The binder covers a largely hydrophobic surface of a DNA-directed RNA polymerase from a Thermoprotei archaeon, spanning several strands, their adjoining loops and one side of a helix. It is an antibody Fv.

Target sequence: MIHIAERLTPDRVRPGDRYYKDTVTFEVVEVNKTADIRGMSIYIIAYRIIDHRGNRTFTSPVAHLFVTSGEDVKKHIMKVIDDYIKLRDQLLSAIR

Starting design: VH: EVQLVESGGGLVQPGGSLRLSCAASGFDLSFFDTVWVRQAPGKGLEWVAFINRYTGNKYYADTMKGRFTISRDNSKNTLYLQMNSLRAEDTAVYYCTRSHFFYGVFDVWGQGTLVTVSS VL: DIQMTQSPSSLSASVGDRVTITCSASSSVIFLYWYQQKPGKSPKPWIYRASNKASGVPSRFSGSGSGTDFTLTISSLQPEDFATYYCQHRIGYFVTFGQGTKVEIK

This is the structural model for those sequences.
Amino acid sequence: MIHIAERLTPDRVRPGDRYYKDTVTFEVVEVNKTADIRGMSIYIIAYRIIDHRGNRTFTSPVAHLFVTSGEDVKKHIMKVIDDYIKLRDQLLSAIR
Amino acid sequence: EVQLVESGGGLVQPGGSLRLSCAASGFDLSFFDTVWVRQAPGKGLEWVAFINRYTGNKYYADTMKGRFTISRDNSKNTLYLQMNSLRAEDTAVYYCTRSHFFYGVFDVWGQGTLVTVSS
Amino acid sequence: DIQMTQSPSSLSASVGDRVTITCSASSSVIFLYWYQQKPGKSPKPWIYRASNKASGVPSRFSGSGSGTDFTLTISSLQPEDFATYYCQHRIGYFVTFGQGTKVEIK
């Protein structure tokens, strides 16, 4: 099987794009590109996490993911989802 | 409770080296971007270094480039700052802090550790 | 890099006074934060994203502004507000603090 590298560069991300894992949706709210800083352009992907667990829904405040041109944004997005799930599970297991 | 505790500060001669540690408790450090910020006596806050939790990419203020190294050992839940070629102007309280997962504000700070570089 | 200039550098005011602290950036910024630091203590998050109060911040504090000009306002200064206030911006993982504004009770 020929492995075709599938890379999502930040310039192709659009508001309303959604990425899913388990009960969690990463929803793109807005995408901005900064002026260059130290020779790199930084894309700012505004997003929210929407987490449907049974009859409960959590919607996060708008947060921001920073990626440079040329990076694989999907890898960054999926990592955000993975880290959210781990953090959520850590907090649910902790005594408050 | 959520805590960061710095250690390793002290008196060091110019040109010397020192390694600061920042131990996290009550949360997993690996889920947060983490930061060193310093404050010279009577002066303002100055950013030193930032480490990305995911990639491990490291970012430094221009004045520290080449002399300081930020690192993290997730198995020990500890952030480090290796400081080499120390100068009198590096005398400061060094704080570690974390960037809030959603808001990006530095929300949890250690108490700081004093580094004194005597001439 | 973006320079952050706070004004004033220090001020003295009486309990009950309205206090305004400004933070001016050399070019437009999106992520602007404020911190409170009391003598001998670590900084505390105070305002995030220009206008949102951190947990536990009294209602007399407000933040405003966008682009290059931002303000932190204390509507009625209280004795416990004696502190130094810092603005801070970030572009990804690059961070700049303002020089601080020290608030003293007259």

All structures and binding effects described here come from computation, and none has been measured. Binder residues carry H: or L: for the heavy or light chain, target residues have no prefix, and numbering is sequential along each chain.

At the start, the heavy chain covers the helix from His76 to Leu87 and the loop around Pro61, while the light chain lies over Ile37, Met40, Ile44 and Phe66. Each variant is built on the reference, the best design so far.

## Variant 1: H:Y103F and L:F94L

H:Y103F removes the hydroxyl from a ring resting on Pro61, and L:F94L shrinks a side chain touching Ile37, Arg38 and Met40. Predicted binding is unchanged, and neither is kept. H:Phe103 still meets Pro61. L:Leu94 retains only Ile37, but L:Tyr93 picks up Met40 and L:Ile91 reaches Ile42, which may compensate.

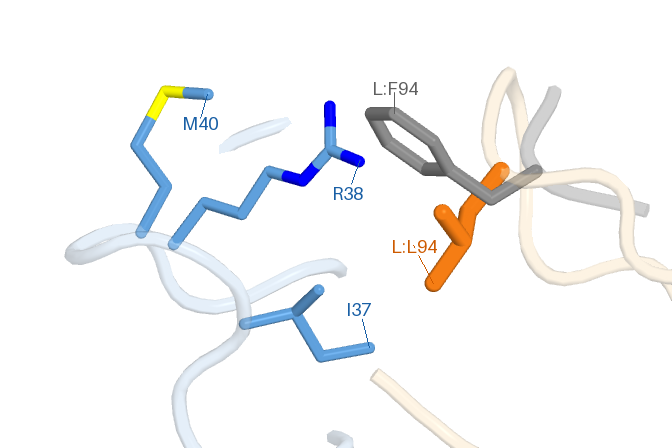
L:F94L beside Ile37, Arg38 and Met40, with the old side chain gray, the new one orange and target residues blue. Each close-up shows one of several predicted models, with close polar atoms joined by dashes; the text counts only contacts that most of the models share.

## Variant 2: H:F32A and H:Y103F

H:F32A removes a ring lying against Leu87, while H:Y103F again alters the partner of Pro61. Computed binding goes down, so the reference stays. H:Ala32 has no lasting target contact, and Pro61 keeps H:Phe103 but loses H:Phe102. Since H:Y103F is tolerated in the previous pair, the lost bulk at H:32 is the likelier cause.

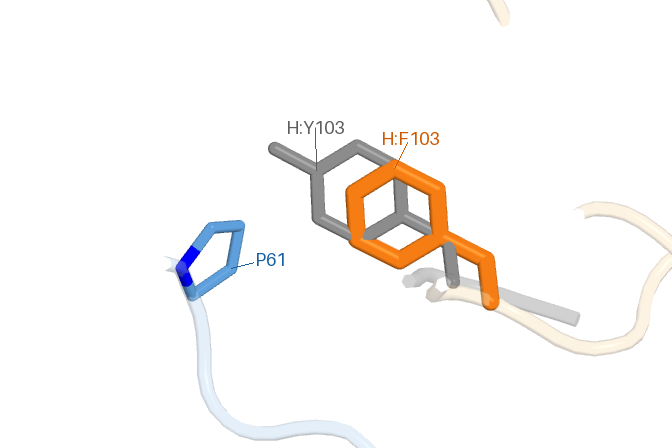
H:Y103F next to Pro61.

## Variant 3: H:D28Y

H:D28Y puts an aromatic ring in place of an aspartate that just grazes Gln90. Predicted binding stays about level, and the replacement is dropped. The tyrosine does settle against Gln90, but covering a flexible polar side chain at the rim is probably worth little.

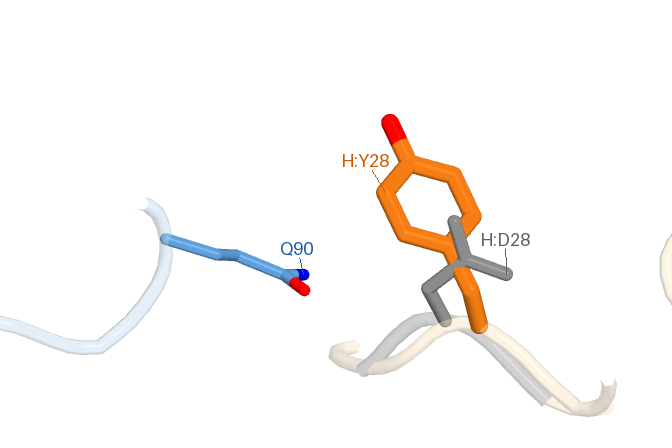
H:D28Y next to Gln90.

## Variant 4: H:Y54Q and H:F101M

Two rings facing the helix are exchanged: H:Tyr54, against His76 and Lys79, and H:Phe101, against Asp83, Tyr84 and Leu87. The variant is expected to be a weaker binder and is set aside. H:Gln54 hydrogen-bonds to His76 and still touches Lys79, whereas H:Met101 holds only Leu87. Losing broad aromatic surfaces plausibly costs more than the hydrogen bond returns, though either replacement could be responsible.

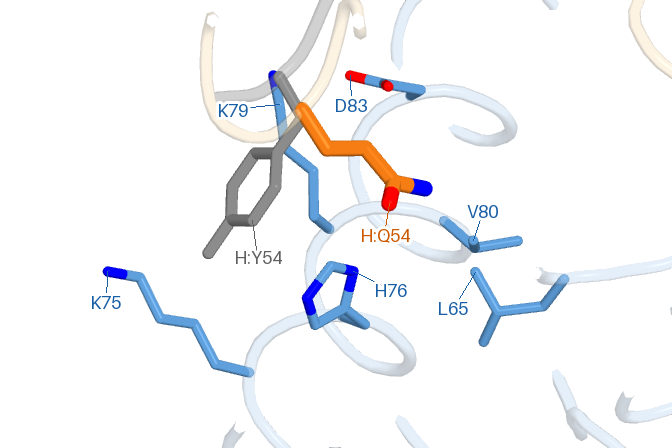
H:Y54Q among Leu65, His76, Lys79 and Val80.

## Variant 5: H:F101W

H:F101W alone enlarges the ring that meets Asp83, Tyr84 and Leu87. Predicted binding is sharply reduced, and phenylalanine stays. The variant cannot be placed reliably on the target, so its contacts are unknown. The indole may simply not fit the space beside the helix.

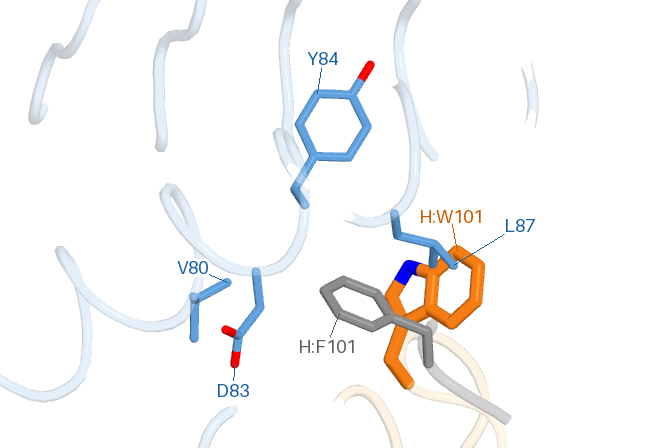
H:F101W laid onto the reference pose, with Val80, Asp83, Tyr84 and Leu87.

## Variant 6: L:G92D

L:G92D adds an acidic side chain where glycine only brushes Phe66. Computed binding hardly moves, and the reference stands. L:Asp92 now rests on Phe66, and L:Ile91 trades Ile37 for Ile44 and Phe66, but the backbone hydrogen bond between H:Tyr60 and Arg38 disappears. Gains and losses seem to cancel.

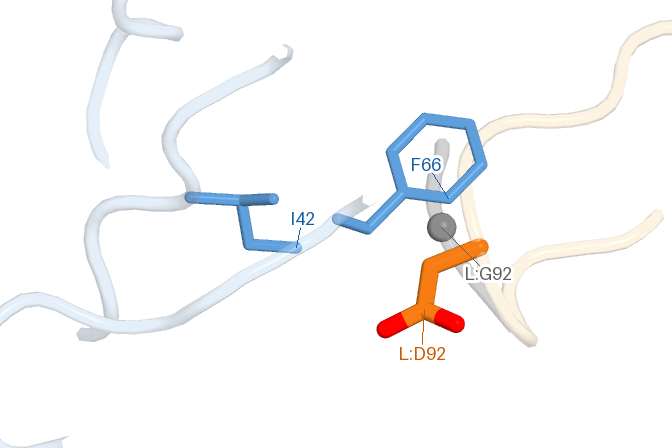
L:G92D beside Ile42 and Phe66.

## Variant 7: L:R90Y

L:R90Y replaces an arginine in marginal contact with Phe66. This is expected to help, and the variant becomes the reference. The contacts do not explain why: L:Tyr90 has no persistent partner on the target, and the salt bridge from H:Arg53 to Asp83 is lost. Tyrosine might support the CDR-L3 loop better from within.

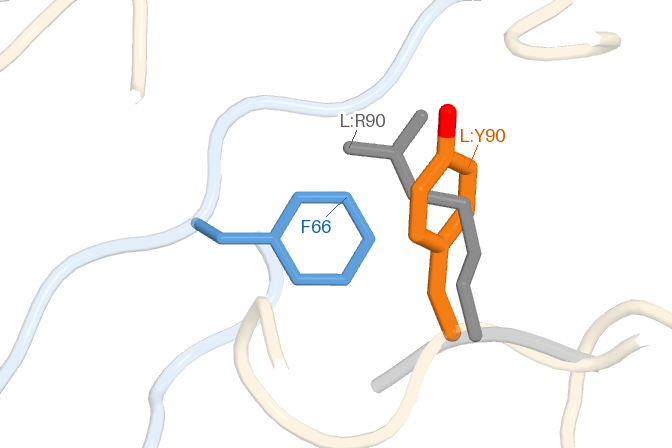
L:R90Y shown with Phe66.

## Variant 8: H:F32L and L:Y93F

H:F32L trims a side chain touching Leu87, and L:Y93F takes the hydroxyl off a ring skimming Phe66 and Val67. Predicted binding is essentially unchanged, so neither carries forward. L:Phe93 lies against Ile42, Phe66 and Thr68, while H:Leu32 lets go of the target. Either the effects offset each other or both are small.

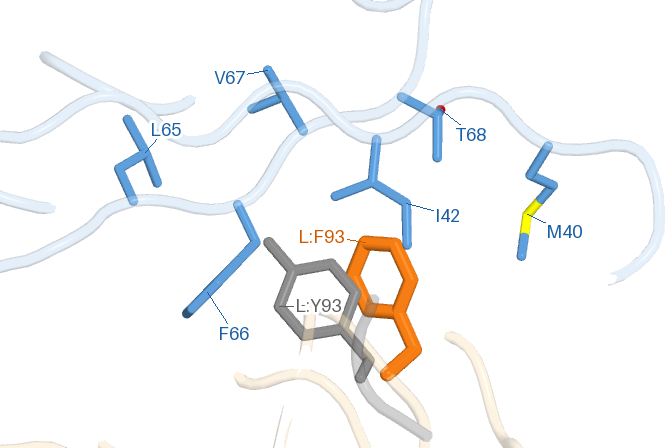
L:Y93F among Ile42, Phe66, Val67 and Thr68.

## Variant 9: H:Y54F and H:K58T

In the current reference H:Tyr54 sits against Leu65 and Val80, and H:Lys58 makes no regular target contact. With H:Y54F and H:K58T, computed binding goes up, and both are kept. H:Phe54 adds His76 and Lys79 to its contacts, while H:Thr58 stays off the target. H:Arg53 regains its salt bridge to Asp83, although near the positive Lys79, and L:Arg49 leans on His64. A less polar ring may suit this partly hydrophobic patch, but the two replacements are not separated.

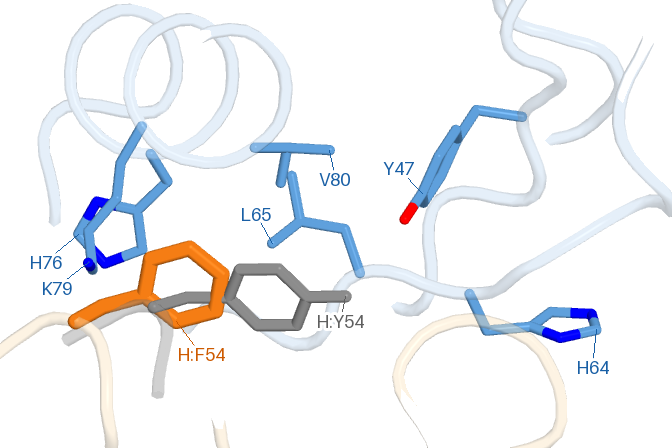
H:Y54F among Leu65, His76, Lys79 and Val80.

## Variant 10: H:R53P and L:I91L

H:R53P removes the arginine that pairs with Asp83 near Lys79, and L:I91L reshapes a side chain touching Ile37 and Ile42. The pair is expected to hurt badly and is discarded. No dependable model of the complex emerges. Proline cannot form the salt bridge and may distort CDR-H2, though a cost from the leucine is not excluded.

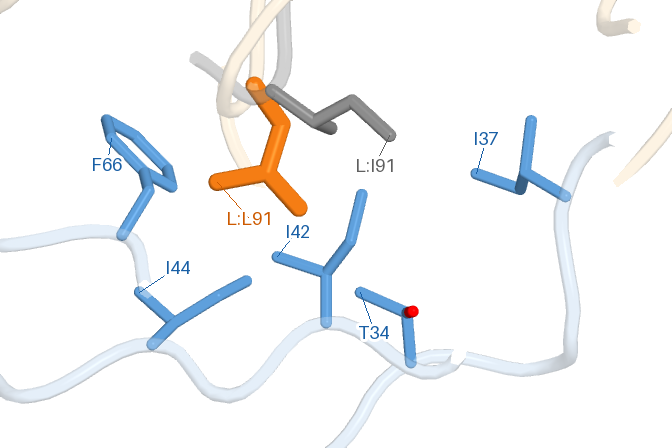
L:I91L laid onto the reference pose, with Thr34, Ile37, Ile42, Ile44 and Phe66.

## Variant 11: H:F31I and L:Y93F

H:F31I replaces a ring against Asp83, Lys86 and Leu87. L:Y93F alters a tyrosine that now contacts Met40, Ile42, Phe66 and Thr68 and hydrogen-bonds to Glu71 and the Phe66 backbone. Predicted binding is improved, making this the reference. Both new side chains keep their predecessors' packing partners, but those hydrogen bonds go, as do contacts elsewhere, including H:Phe32 with Leu87. The contacts therefore leave the gain unexplained; perhaps isoleucine fits the helix better, or phenylalanine is cheaper to bury than tyrosine.

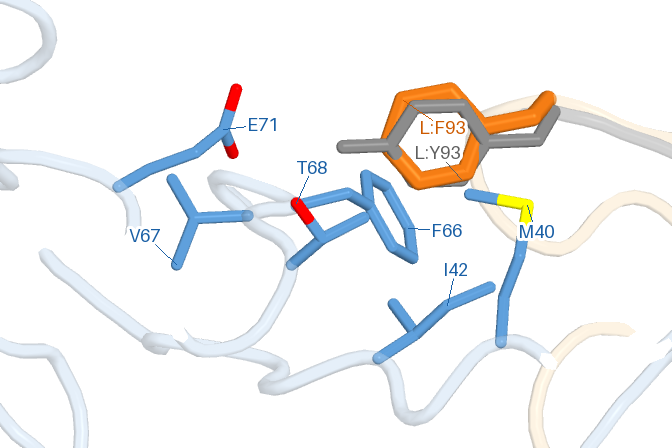
L:Y93F among Met40, Ile42, Phe66, Thr68 and Glu71.

## Variant 12: H:T55Q and L:F93L

H:T55Q lengthens a residue on the fringe of Glu71 and His76, and L:F93L removes the ring spanning Met40, Ile42, Phe66 and Thr68. Computed binding is about the same, and the reference holds. H:Gln55 only grazes Lys75, and L:Leu93 keeps just Ile42. New hydrogen bonds from other heavy-chain residues to Lys79 and Glu71 may make up for the lost packing.

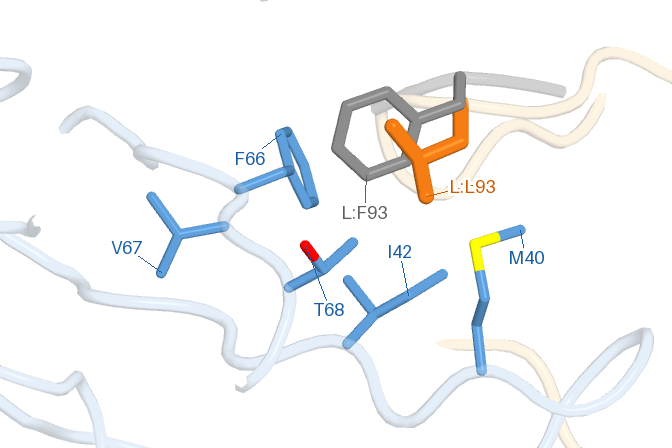
L:F93L among Met40, Ile42, Phe66 and Thr68.

## Variant 13: L:I91L and L:G92Y

L:I91L changes the branching of a side chain against Thr34, Ile37, Ile44 and Phe66, and L:G92Y adds a ring where glycine scarcely reaches Phe66. The pair is expected neither to help nor to hurt, and is not kept. L:Leu91 swaps Ile37 for Ile42, while L:Tyr92 covers Met40, Ile42, Phe66 and Thr68 and hydrogen-bonds to Glu71. However, H:Tyr60 and H:Asp62 release Arg38 and H:Tyr59 leaves Met40, possibly cancelling the benefit.

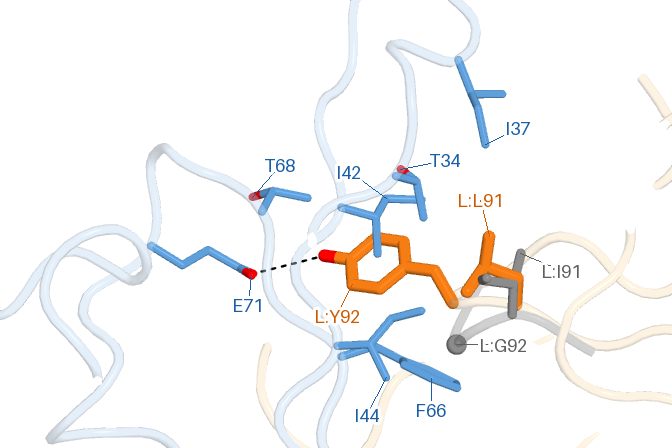
L:I91L and L:G92Y with Thr34, Ile37, Ile42, Phe66 and Glu71.

## Variant 14: H:F101Y and L:I91P

H:F101Y adds a hydroxyl to the ring on Asp83, Tyr84 and Leu87, and L:I91P replaces the isoleucine on Thr34, Ile37, Ile44 and Phe66. Computed binding goes down steeply, and both are rejected. H:Tyr101 keeps its neighbours and hydrogen-bonds to the backbone of Val80 and Tyr84, but H:Phe54 loses His76 and Lys79. L:Pro91 merely brushes Phe66. Lost light-chain packing, a hydroxyl crowding the helix, or both could account for the drop.

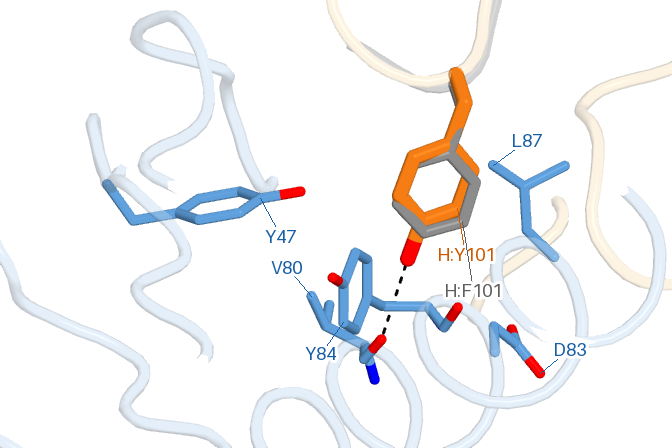
H:F101Y among Val80, Asp83, Tyr84 and Leu87.

## Variant 15: H:F54Y and H:F101P

H:F54Y restores the hydroxyl on the ring touching Leu65, His76, Lys79 and Val80, while H:F101P removes the aromatic partner of Asp83, Tyr84 and Leu87. Predicted binding is reduced, so the reference remains. H:Tyr54 loses His76, H:Pro101 makes only glancing contacts, and H:Phe102 comes away from Phe58 and Tyr84. A loosened CDR-H3 is a likely cause, though the hydroxyl may contribute.

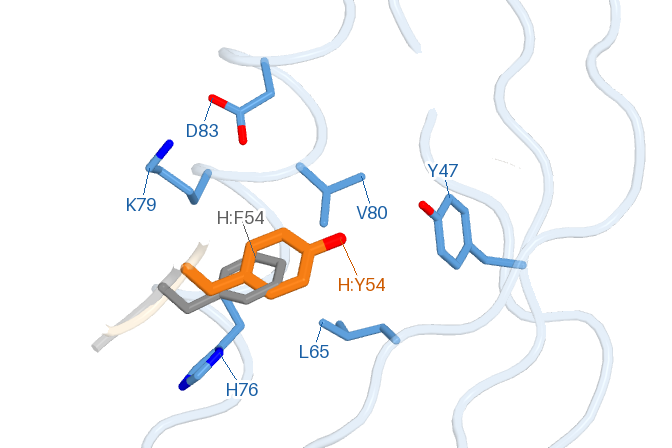
H:F54Y among Leu65, His76, Lys79 and Val80.

## Variant 16: H:I31V

H:I31V shortens the side chain lying on Asp83, Lys86 and Leu87. Predicted binding is unchanged, and isoleucine stays. Valine gives up Lys86, while H:Phe32 recovers Leu87 and H:Ser30 gains a backbone hydrogen bond with Lys79. A smaller hydrophobic residue appears sufficient here.

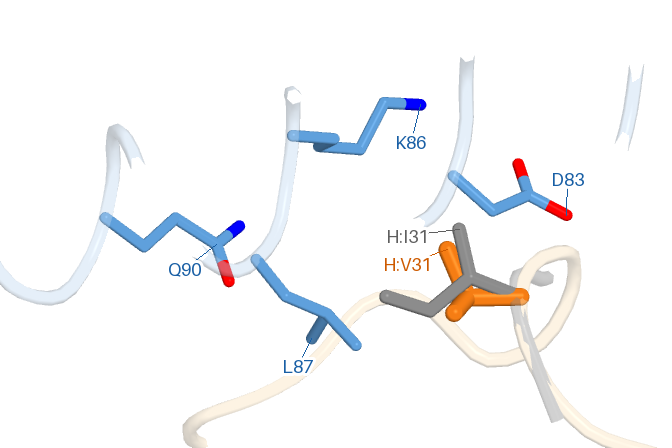
H:I31V beside Asp83, Lys86, Leu87 and Gln90.

## The resulting design

The best design is variant 11, carrying H:F31I, H:Y54F, H:K58T, L:R90Y and L:Y93F. It is expected to be a much stronger binder than the starting design, and its interface is modelled with confidence.

Final design: VH: EVQLVESGGGLVQPGGSLRLSCAASGFDLSIFDTVWVRQAPGKGLEWVAFINRFTGNTYYADTMKGRFTISRDNSKNTLYLQMNSLRAEDTAVYYCTRSHFFYGVFDVWGQGTLVTVSS VL: DIQMTQSPSSLSASVGDRVTITCSASSSVIFLYWYQQKPGKSPKPWIYRASNKASGVPSRFSGSGSGTDFTLTISSLQPEDFATYYCQHYIGFFVTFGQGTKVEIK

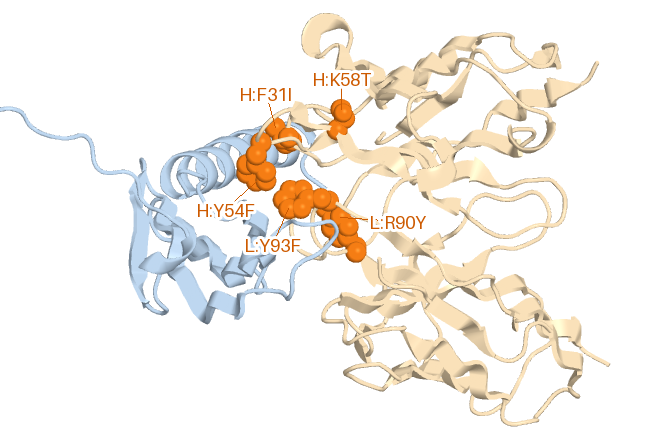
The final complex, with the target pale blue, the binder pale orange and side chains that differ from the start as orange spheres.

## What this target wants

Along the helix, the predictions favor hydrophobic side chains of fitting size: phenylalanine at H:101 against Tyr84 and Leu87, phenylalanine at H:54 against Leu65 and Val80, and isoleucine or valine at H:31. H:Phe102 and H:Tyr103 extend this cover to Phe58 and Pro61.

Over the strands and loops, they favor nonpolar packing from L:Phe31, L:Ile91, L:Phe93 and L:Phe94, with leucine tolerated at the last three in paired replacements. Tyrosine is preferred to arginine at L:90, apparently indirectly. Polar contacts complete the site: H:Arg53 with Asp83, L:Arg49 with Val62 and His64, and H:Tyr60, H:Asp62 and L:Asp1 with Arg38.

Above all, avoid changing H:Phe101: every variant that does so lowers predicted binding, though only tryptophan is tested alone. Alanine at H:32 and proline at H:53 or L:91 are also suspect, on evidence from pairs. Extra contacts from H:28 or L:92 bring no net computed gain, so fit within the existing footprint seems to matter more than enlarging it.